# Reshaping a nanobody against a Sphingomonas MPN domain-containing protein

The target, possibly a single domain of this MPN domain-containing protein: MCHVHGVSSHHLILTGADRKRLQSPEDIRDILDKSFARSAFETIHIFHLDSDRHLLGRSVMGSEHEGEVELPIRRIIGEALELGSSMIVIAHNHPSGDPSPSRADQLATKKLADIARALDIRLLDHMILAGDHSYSFAESGLL

The starting nanobody: QVQLQESGGGLVQPGGSLRLSCAASGTLISSNAMGWYRQAPGKERELVASITRLGRTDYAESVEGRFTISRDNVKNTLYLQMNSLKPEDTAMYYCRDFRTGSWGQGTQVTVSS

Co-folded model of the target and the binder:
Amino acid sequence: MCHVHGVSSHHLILTGADRKRLQSPEDIRDILDKSFARSAFETIHIFHLDSDRHLLGRSVMGSEHEGEVELPIRRIIGEALELGSSMIVIAHNHPSGDPSPSRADQLATKKLADIARALDIRLLDHMILAGDHSYSFAESGLL
Amino acid sequence: QVQLQESGGGLVQPGGSLRLSCAASGTLISSNAMGWYRQAPGKERELVASITRLGRTDYAESVEGRFTISRDNVKNTLYLQMNSLKPEDTAMYYCRDFRTGSWGQGTQVTVSS
């Protein structure tokens, strides 16, 4: 279960008491609740990082209603500009248990990556978690 | 080119206060998210306070309620007011411009009796 409320954005700047960088999928999983991958609702987590991959803030978007949550590109970019992010990571879950990206996921991810790059912001990865399975856009060569 | 110069560090007794300054040139701090980091000997640099472009602030748990980040857009200067200082706050303190990733040279804060 996510510790962030509802569908609202929440900007959290973490000092990272024992965490220096978010460099791998395992680092992201350590932040996320174990129930995230098995949640009945789609939620999207956005991790904003400085150029050394220290976490500057995190936002959560999702719905307690059935249905897919669209990637909120305008909000993500707005947050990145406010926080001064050099890098972002996106993680969301698929309640179906199938971590394969939908066509919509693929198109939205490419669009976000292109817009971010034009603003000197790197989308490091988009991860999809589903039960015990996961998919990484970066590892699949789609970024 | 962005340049950041910290000042205001020094030796202070536990419970004392210091105000750090970070003078910026080559950028307007009102346009950037900024942060203060610290690095104690033998430890890694950690973020202790930040201020977003829109003025929202955030703090590490270890300094919450004791430190206040602020900026003066006229002087183009970032500040860290440090109150109720503890020996554990002893470190080199750096300001950082998150947009460019630029660091200052640092200012030493030493808290000891």

The site on the target combined a helical stretch (Leu81, Glu82, Leu83), the following Gly84 and strand residue Leu56 with loops around Asp50 and from Leu14 to Arg21. At the start, the nanobody's CDR2 loop gathered around target Glu82, while CDR3 reached the target's Leu56 and Asp50 loop.

Every structure here was computed, and every statement about binding is a prediction drawn from a modelled interface, not a measurement. Mutations were always in the nanobody, and numbering runs sequentially along each chain rather than by an antibody scheme.

## Design 1

With isoleucine in place of both Arg53 and Phe98, computed binding went up. In CDR2, Arg53 had rested against target Glu82 and shared a backbone hydrogen bond with it, whereas Ile53 only grazed target Leu81 and Glu82. In CDR3, Ile98 kept phenylalanine's contacts with target Leu56 and Gly84, offering a smaller but still nonpolar surface. These contacts did not explain the gain. Both mutations entered the parent sequence, the best design so far and the base for further changes.

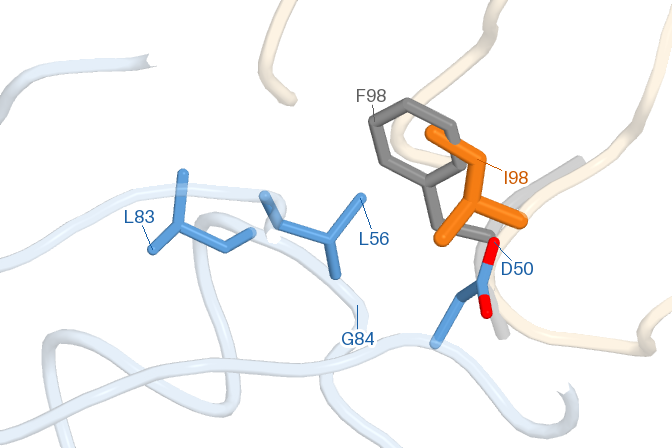
Isoleucine (orange) in place of Phe98 (gray), with target Asp50, Leu56, Leu83 and Gly84 in blue. Only one of the repeated predictions is pictured each time, with dashes for its possible hydrogen bonds; the text goes by what most predictions agree on, which may be fewer bonds.

## Design 2

Glycine in place of Leu54, glutamine in place of Ile98 and phenylalanine in place of Arg99 sent computed binding far down. No reliable complex emerged. In the parent, Leu54 had leaned on target Glu82, Ile98 had covered target Leu56, and Arg99 had brushed target Gly84. Losing nonpolar packing at positions 54 and 98 was a plausible cause.

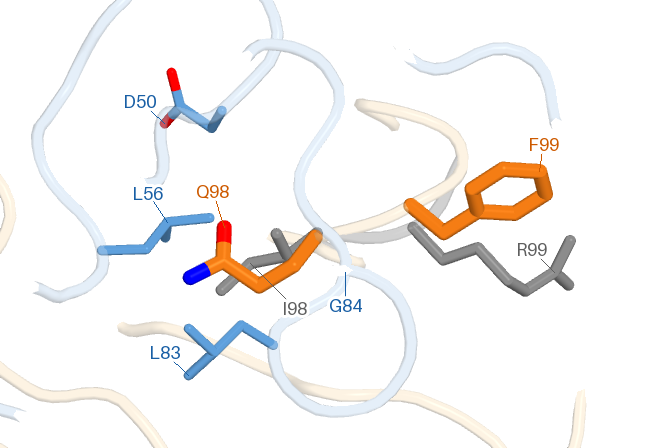
Glutamine in place of Ile98 and phenylalanine in place of Arg99, overlaid on the parent's pose near target Leu56 and Gly84.

## Design 3

This design put tryptophan in place of Thr52 and threonine in place of Ile98, and computed binding dropped sharply. The nanobody could not be placed with confidence. Thr52 had hydrogen-bonded to target Glu82, where a bulky indole may not have fitted, and threonine at 98 would have offered target Leu56 less nonpolar surface.

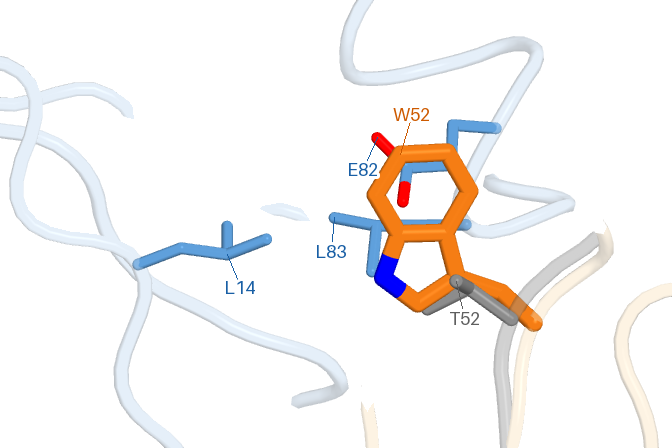
Tryptophan in place of Thr52, overlaid on the parent's pose beside target Leu14, Glu82 and Leu83.

## Design 4

With arginine in place of both Ile53 and Leu54, and glutamine in place of Ile98, computed binding went down. Both arginines formed salt bridges with target Glu82, but nanobody Arg56 lost its own bridge there, and nanobody Arg96 lost one to target Asp52. Gln98 still touched target Gly84 but left Leu56. The new charge pairs apparently did not repay these losses.

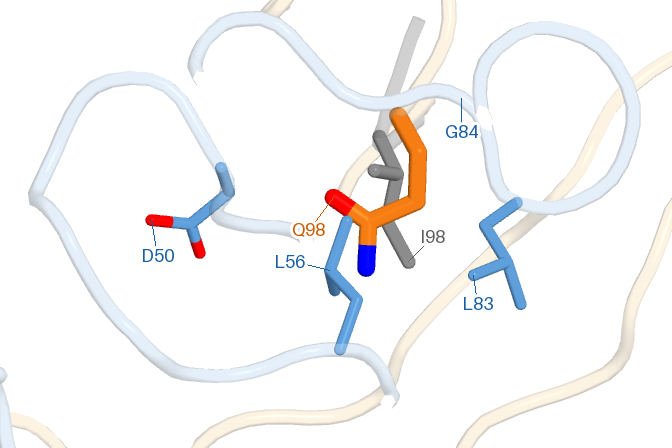
Glutamine in place of Ile98, with target Asp50, Leu56, Leu83 and Gly84.

## Design 5

Arginine in place of Ala33 and lysine in place of Arg56 lowered computed binding greatly, leaving no dependable pose. Ala33, in CDR1, had sat against target Leu83, an unlikely partner for a long, charged side chain. Arg56 had touched target Leu14 and paired with Glu82; lysine kept the charge but lacked arginine's broad hydrogen-bonding head.

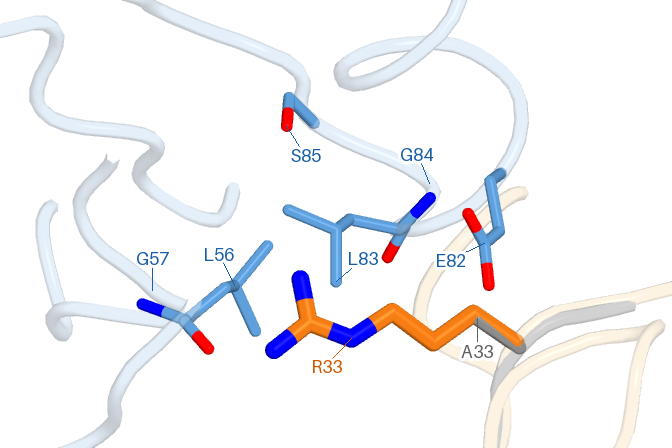
Arginine in place of Ala33, overlaid on the parent's pose near target Leu56, Glu82 and Leu83.

## Design 6

With asparagine in place of Thr52, serine in place of Arg96 and tyrosine in place of Arg99, computed binding fell steeply. The arrangement of the chains became uncertain. Arg96, in CDR3, had formed salt bridges with target Asp50 and Asp52 and a hydrogen bond with Ser51. A short, neutral serine could hardly have served that acidic loop, though the other mutations may have contributed.

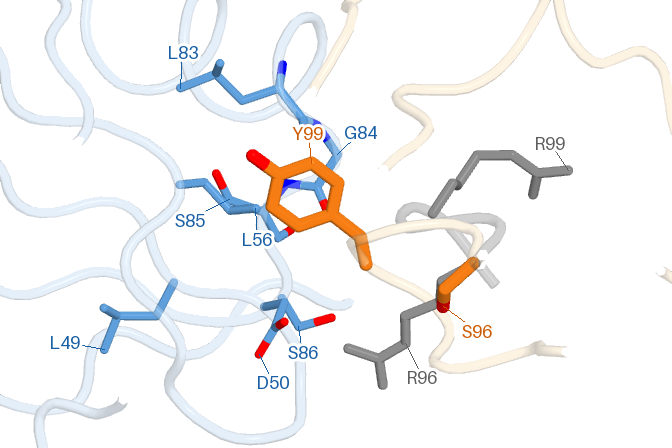
Tyrosine in place of Arg99 and serine in place of Arg96, overlaid on the parent's pose near target Asp50 and Gly84.

## Design 7

Lysine in place of Arg56 came with threonine in place of Asp58, and computed binding went far down. No trustworthy interface was modelled. These CDR2 mutations may have disturbed Arg56's salt bridge to target Glu82, Asp58's hydrogen bond to the backbone of target Gly16, or both.

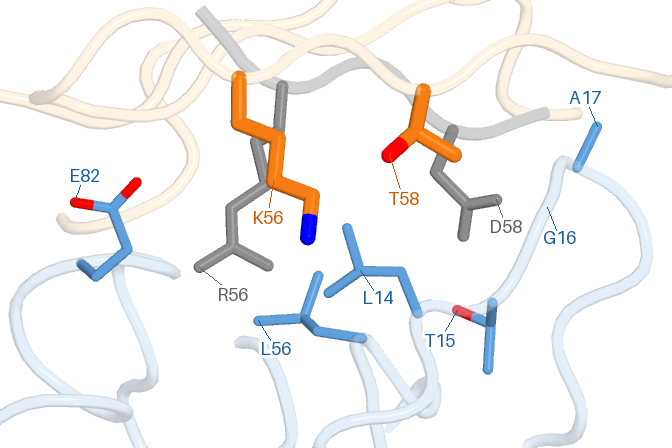
Threonine in place of Asp58 and lysine in place of Arg56, with target Leu14, Gly16 and Glu82.

## Design 8

Valine in place of Ile29 and threonine in place of Ser50 raised computed binding. Neither position, in CDR1 and CDR2 respectively, touched the target consistently before or after, and nanobody Asp58 lost its hydrogen bond to target Gly16. The contacts left the gain unexplained, although an effect on loop shape was possible. This became the parent sequence.

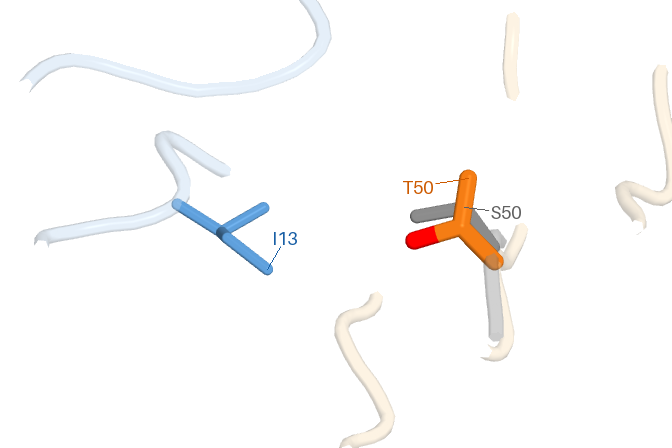
Threonine in place of Ser50, with target Ile13.

## Design 9

With glutamate in place of Ala33 and methionine in place of Ile98, computed binding went down sharply. The complex had no convincing geometry. Glutamate would have brought a charge to target Leu83, where alanine had made a nonpolar contact. Methionine, though hydrophobic, may have fitted target Leu56 and Gly84 less well than branched isoleucine.

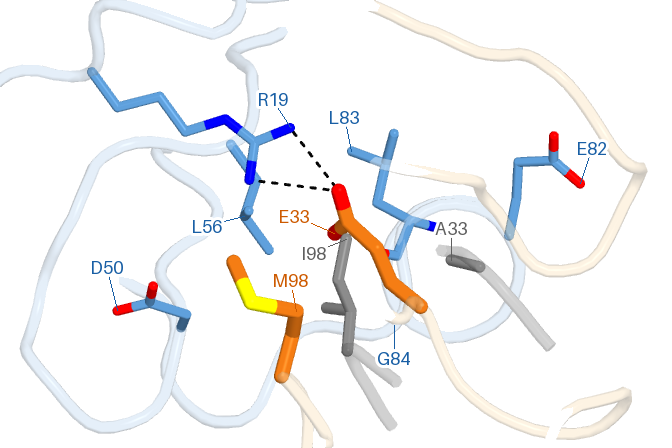
Methionine in place of Ile98 and glutamate in place of Ala33, with target Leu56, Leu83 and Gly84.

## Design 10

Leucine in place of Thr52 and arginine in place of Ile98 brought a large fall in computed binding, with no settled placement. Leucine lacked the hydroxyl that had bonded to target Glu82, and arginine put a charge where isoleucine had met target Leu56. Either could have been responsible.

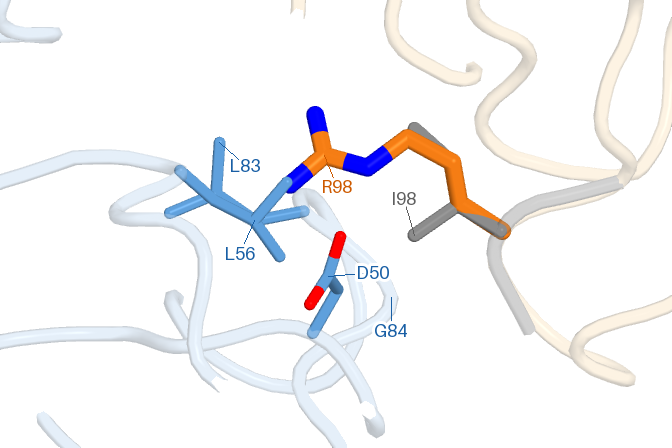
Arginine in place of Ile98, overlaid on the parent's pose near target Leu56 and Gly84.

## Design 11

This design carried leucine in place of Ile53 and tryptophan in place of Arg56. Computed binding went far down, and the pose was unreliable. Ile53 had only skimmed the target helix, so losing Arg56's salt bridge to target Glu82 seemed the likelier cause.

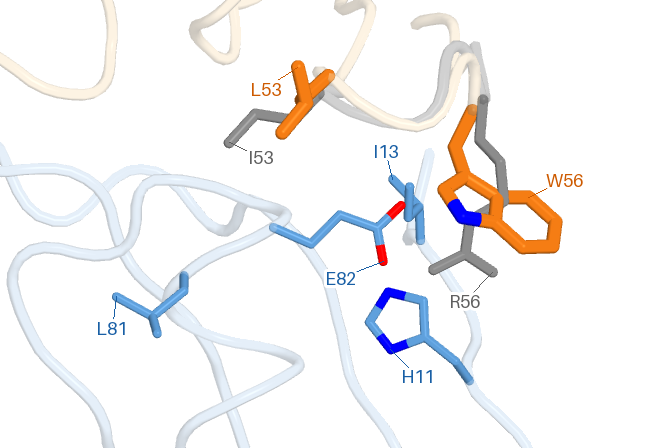
Tryptophan in place of Arg56 and leucine in place of Ile53, overlaid on the parent's pose near target Leu81 and Glu82.

## Design 12

With valine in place of Ile53 and asparagine in place of Asp58, computed binding dropped heavily. No clear complex was predicted. In this parent, Asp58 had lain against target Thr15 and formed a salt bridge with Arg19, which a neutral amide could not reproduce. Valine also shortened a side chain at the edge of the target helix.

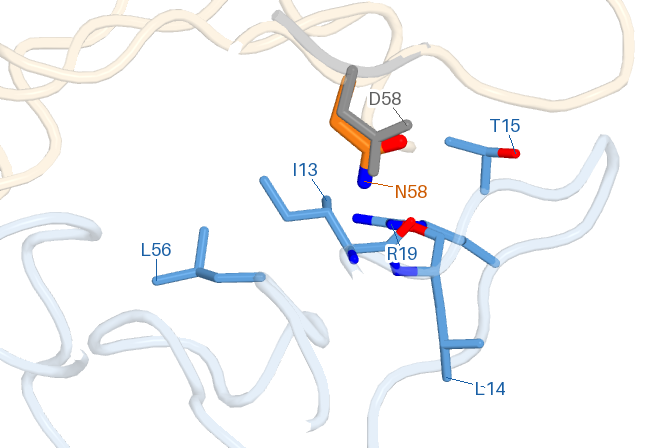
Asparagine in place of Asp58, overlaid on the parent's pose near target Thr15 and Arg19.

## Design 13

Threonine in place of Asn32, glycine in place of Asp58 and methionine in place of Tyr59 sent computed binding far up. Gly58 gave up the salt bridge to target Arg19 and only brushed that loop, so the bridge was evidently dispensable here. Tyr59 had made no lasting contact, but the backbone of Met59 hydrogen-bonded to target Thr15 and Gly16. Nanobody Leu47, Thr52 and Ala60 gained packing against target Leu56, Leu83 and Arg19, respectively, while position 32 stayed without a regular partner.

Removing the side chain at 58 may have let the backbones approach, although no mutation was tested alone. All three entered the parent sequence.

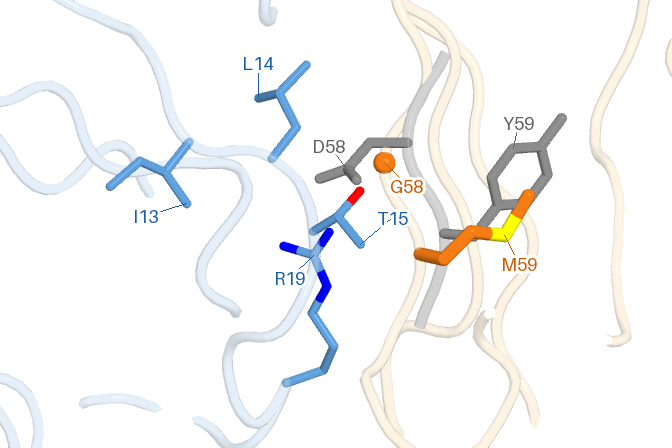
Glycine in place of Asp58 and methionine in place of Tyr59, with target Leu14, Thr15 and Arg19.

## Design 14

With isoleucine in place of Leu54 and serine in place of Gly58, computed binding went down. Ile54 still rested on target Glu82, and Ser58 added hydrogen bonds to target Arg19 and the Leu14 backbone. However, nanobody Met59 lost its bond to target Thr15, and nanobody Thr52 and Ala60 lost their newly gained packing. Even a small side chain at 58 may have held the surfaces apart.

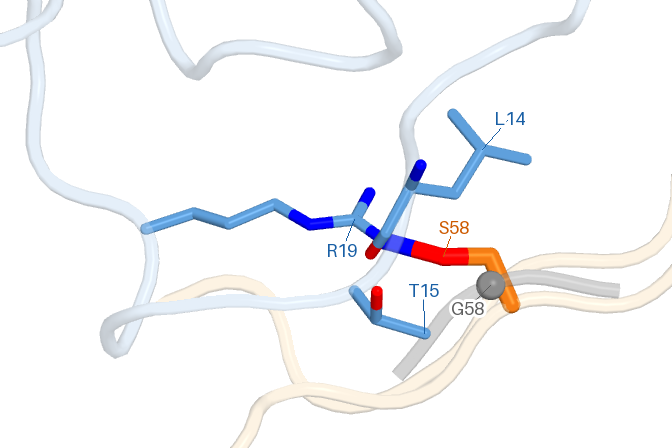
Serine in place of Gly58, with target Leu14, Thr15 and Arg19.

## Design 15

Tyrosine in place of both Gly58 and Arg96 cut computed binding severely, and no credible pose remained. One ring probably crowded the target loop that glycine had only brushed. The other removed the positive charge that had paired with target Asp50 and Asp52.

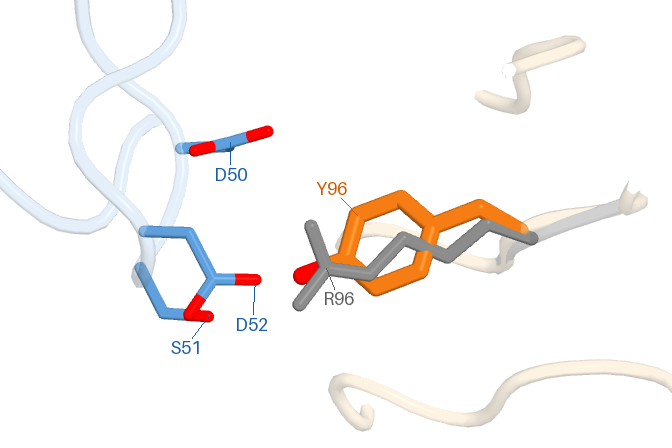
Tyrosine in place of Arg96, overlaid on the parent's pose beside target Asp50, Ser51 and Asp52.

## Design 16

Valine in place of Thr52 came with histidine in place of Leu54, and computed binding went down. Val52 kept threonine's packing against target Glu82 and Leu83 but lost the hydrogen bond. His54 kept leucine's contact with target Glu82 and added hydrogen bonds to it, as did the nanobody's Ile53 backbone. Nanobody Arg56 traded its salt bridge for contacts with target Leu12 and Leu14. The original polar contacts to Glu82 may have been worth more than their replacements.

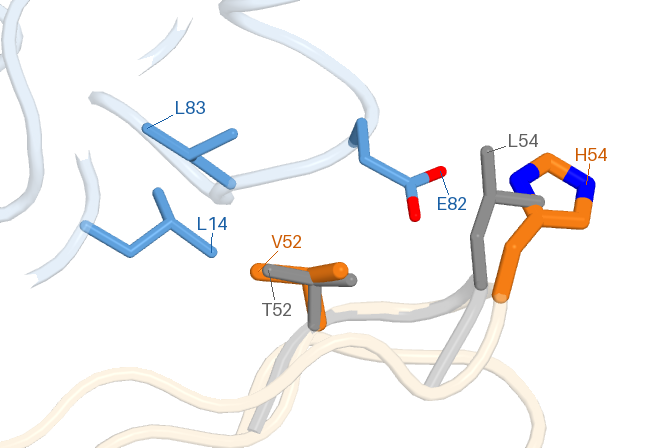
Valine in place of Thr52 and histidine in place of Leu54, with target Leu14, Glu82 and Leu83.

## What the predictions favored

Design 13, which included the mutations of designs 1 and 8, was the best overall, with a confidently modelled interface and computed binding far above the start.

Its sequence: QVQLQESGGGLVQPGGSLRLSCAASGTLVSSTAMGWYRQAPGKERELVATITILGRTGMAESVEGRFTISRDNVKNTLYLQMNSLKPEDTAMYYCRDIRTGSWGQGTQVTVSS

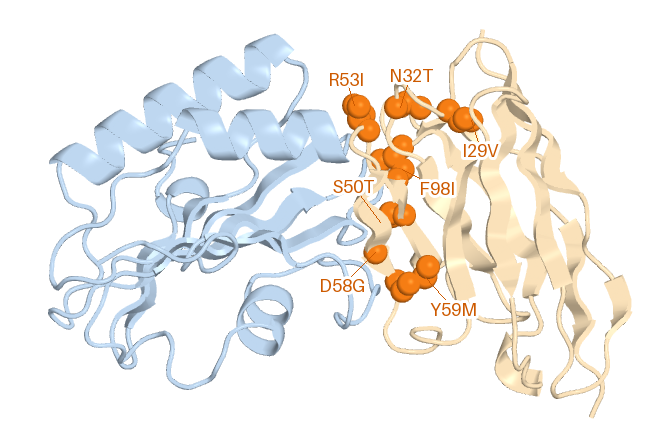
The whole final complex, with the target pale blue, the nanobody pale orange and side chains that differ from the start as orange spheres.

The predictions favored arginines facing the target's acidic sites: Arg96 at target Asp50 and Asp52, supported by nanobody Tyr37, and Arg56 at target Glu82. That glutamate was also held by the nanobody's small, hydrogen-bonding Thr52, its nonpolar Leu54 and, in the final model, its Ile53 backbone. Small Ala33 and branched Ile98 suited the hydrophobic target residues Leu83 and Leu56. Beside target Thr15 and Gly16, the models favored glycine at nanobody position 58 and backbone hydrogen bonds from position 59.

Predicted binding was lower in designs with charge at nanobody position 33, polar residues at 98, replacements for Thr52, Arg56 or Arg96, or a side chain restored at 58. Because mutations always came in groups, these preferences remain inferences. Across them, the predictions favored preserving close packing and the arginine salt bridges over adding polar contacts at their expense.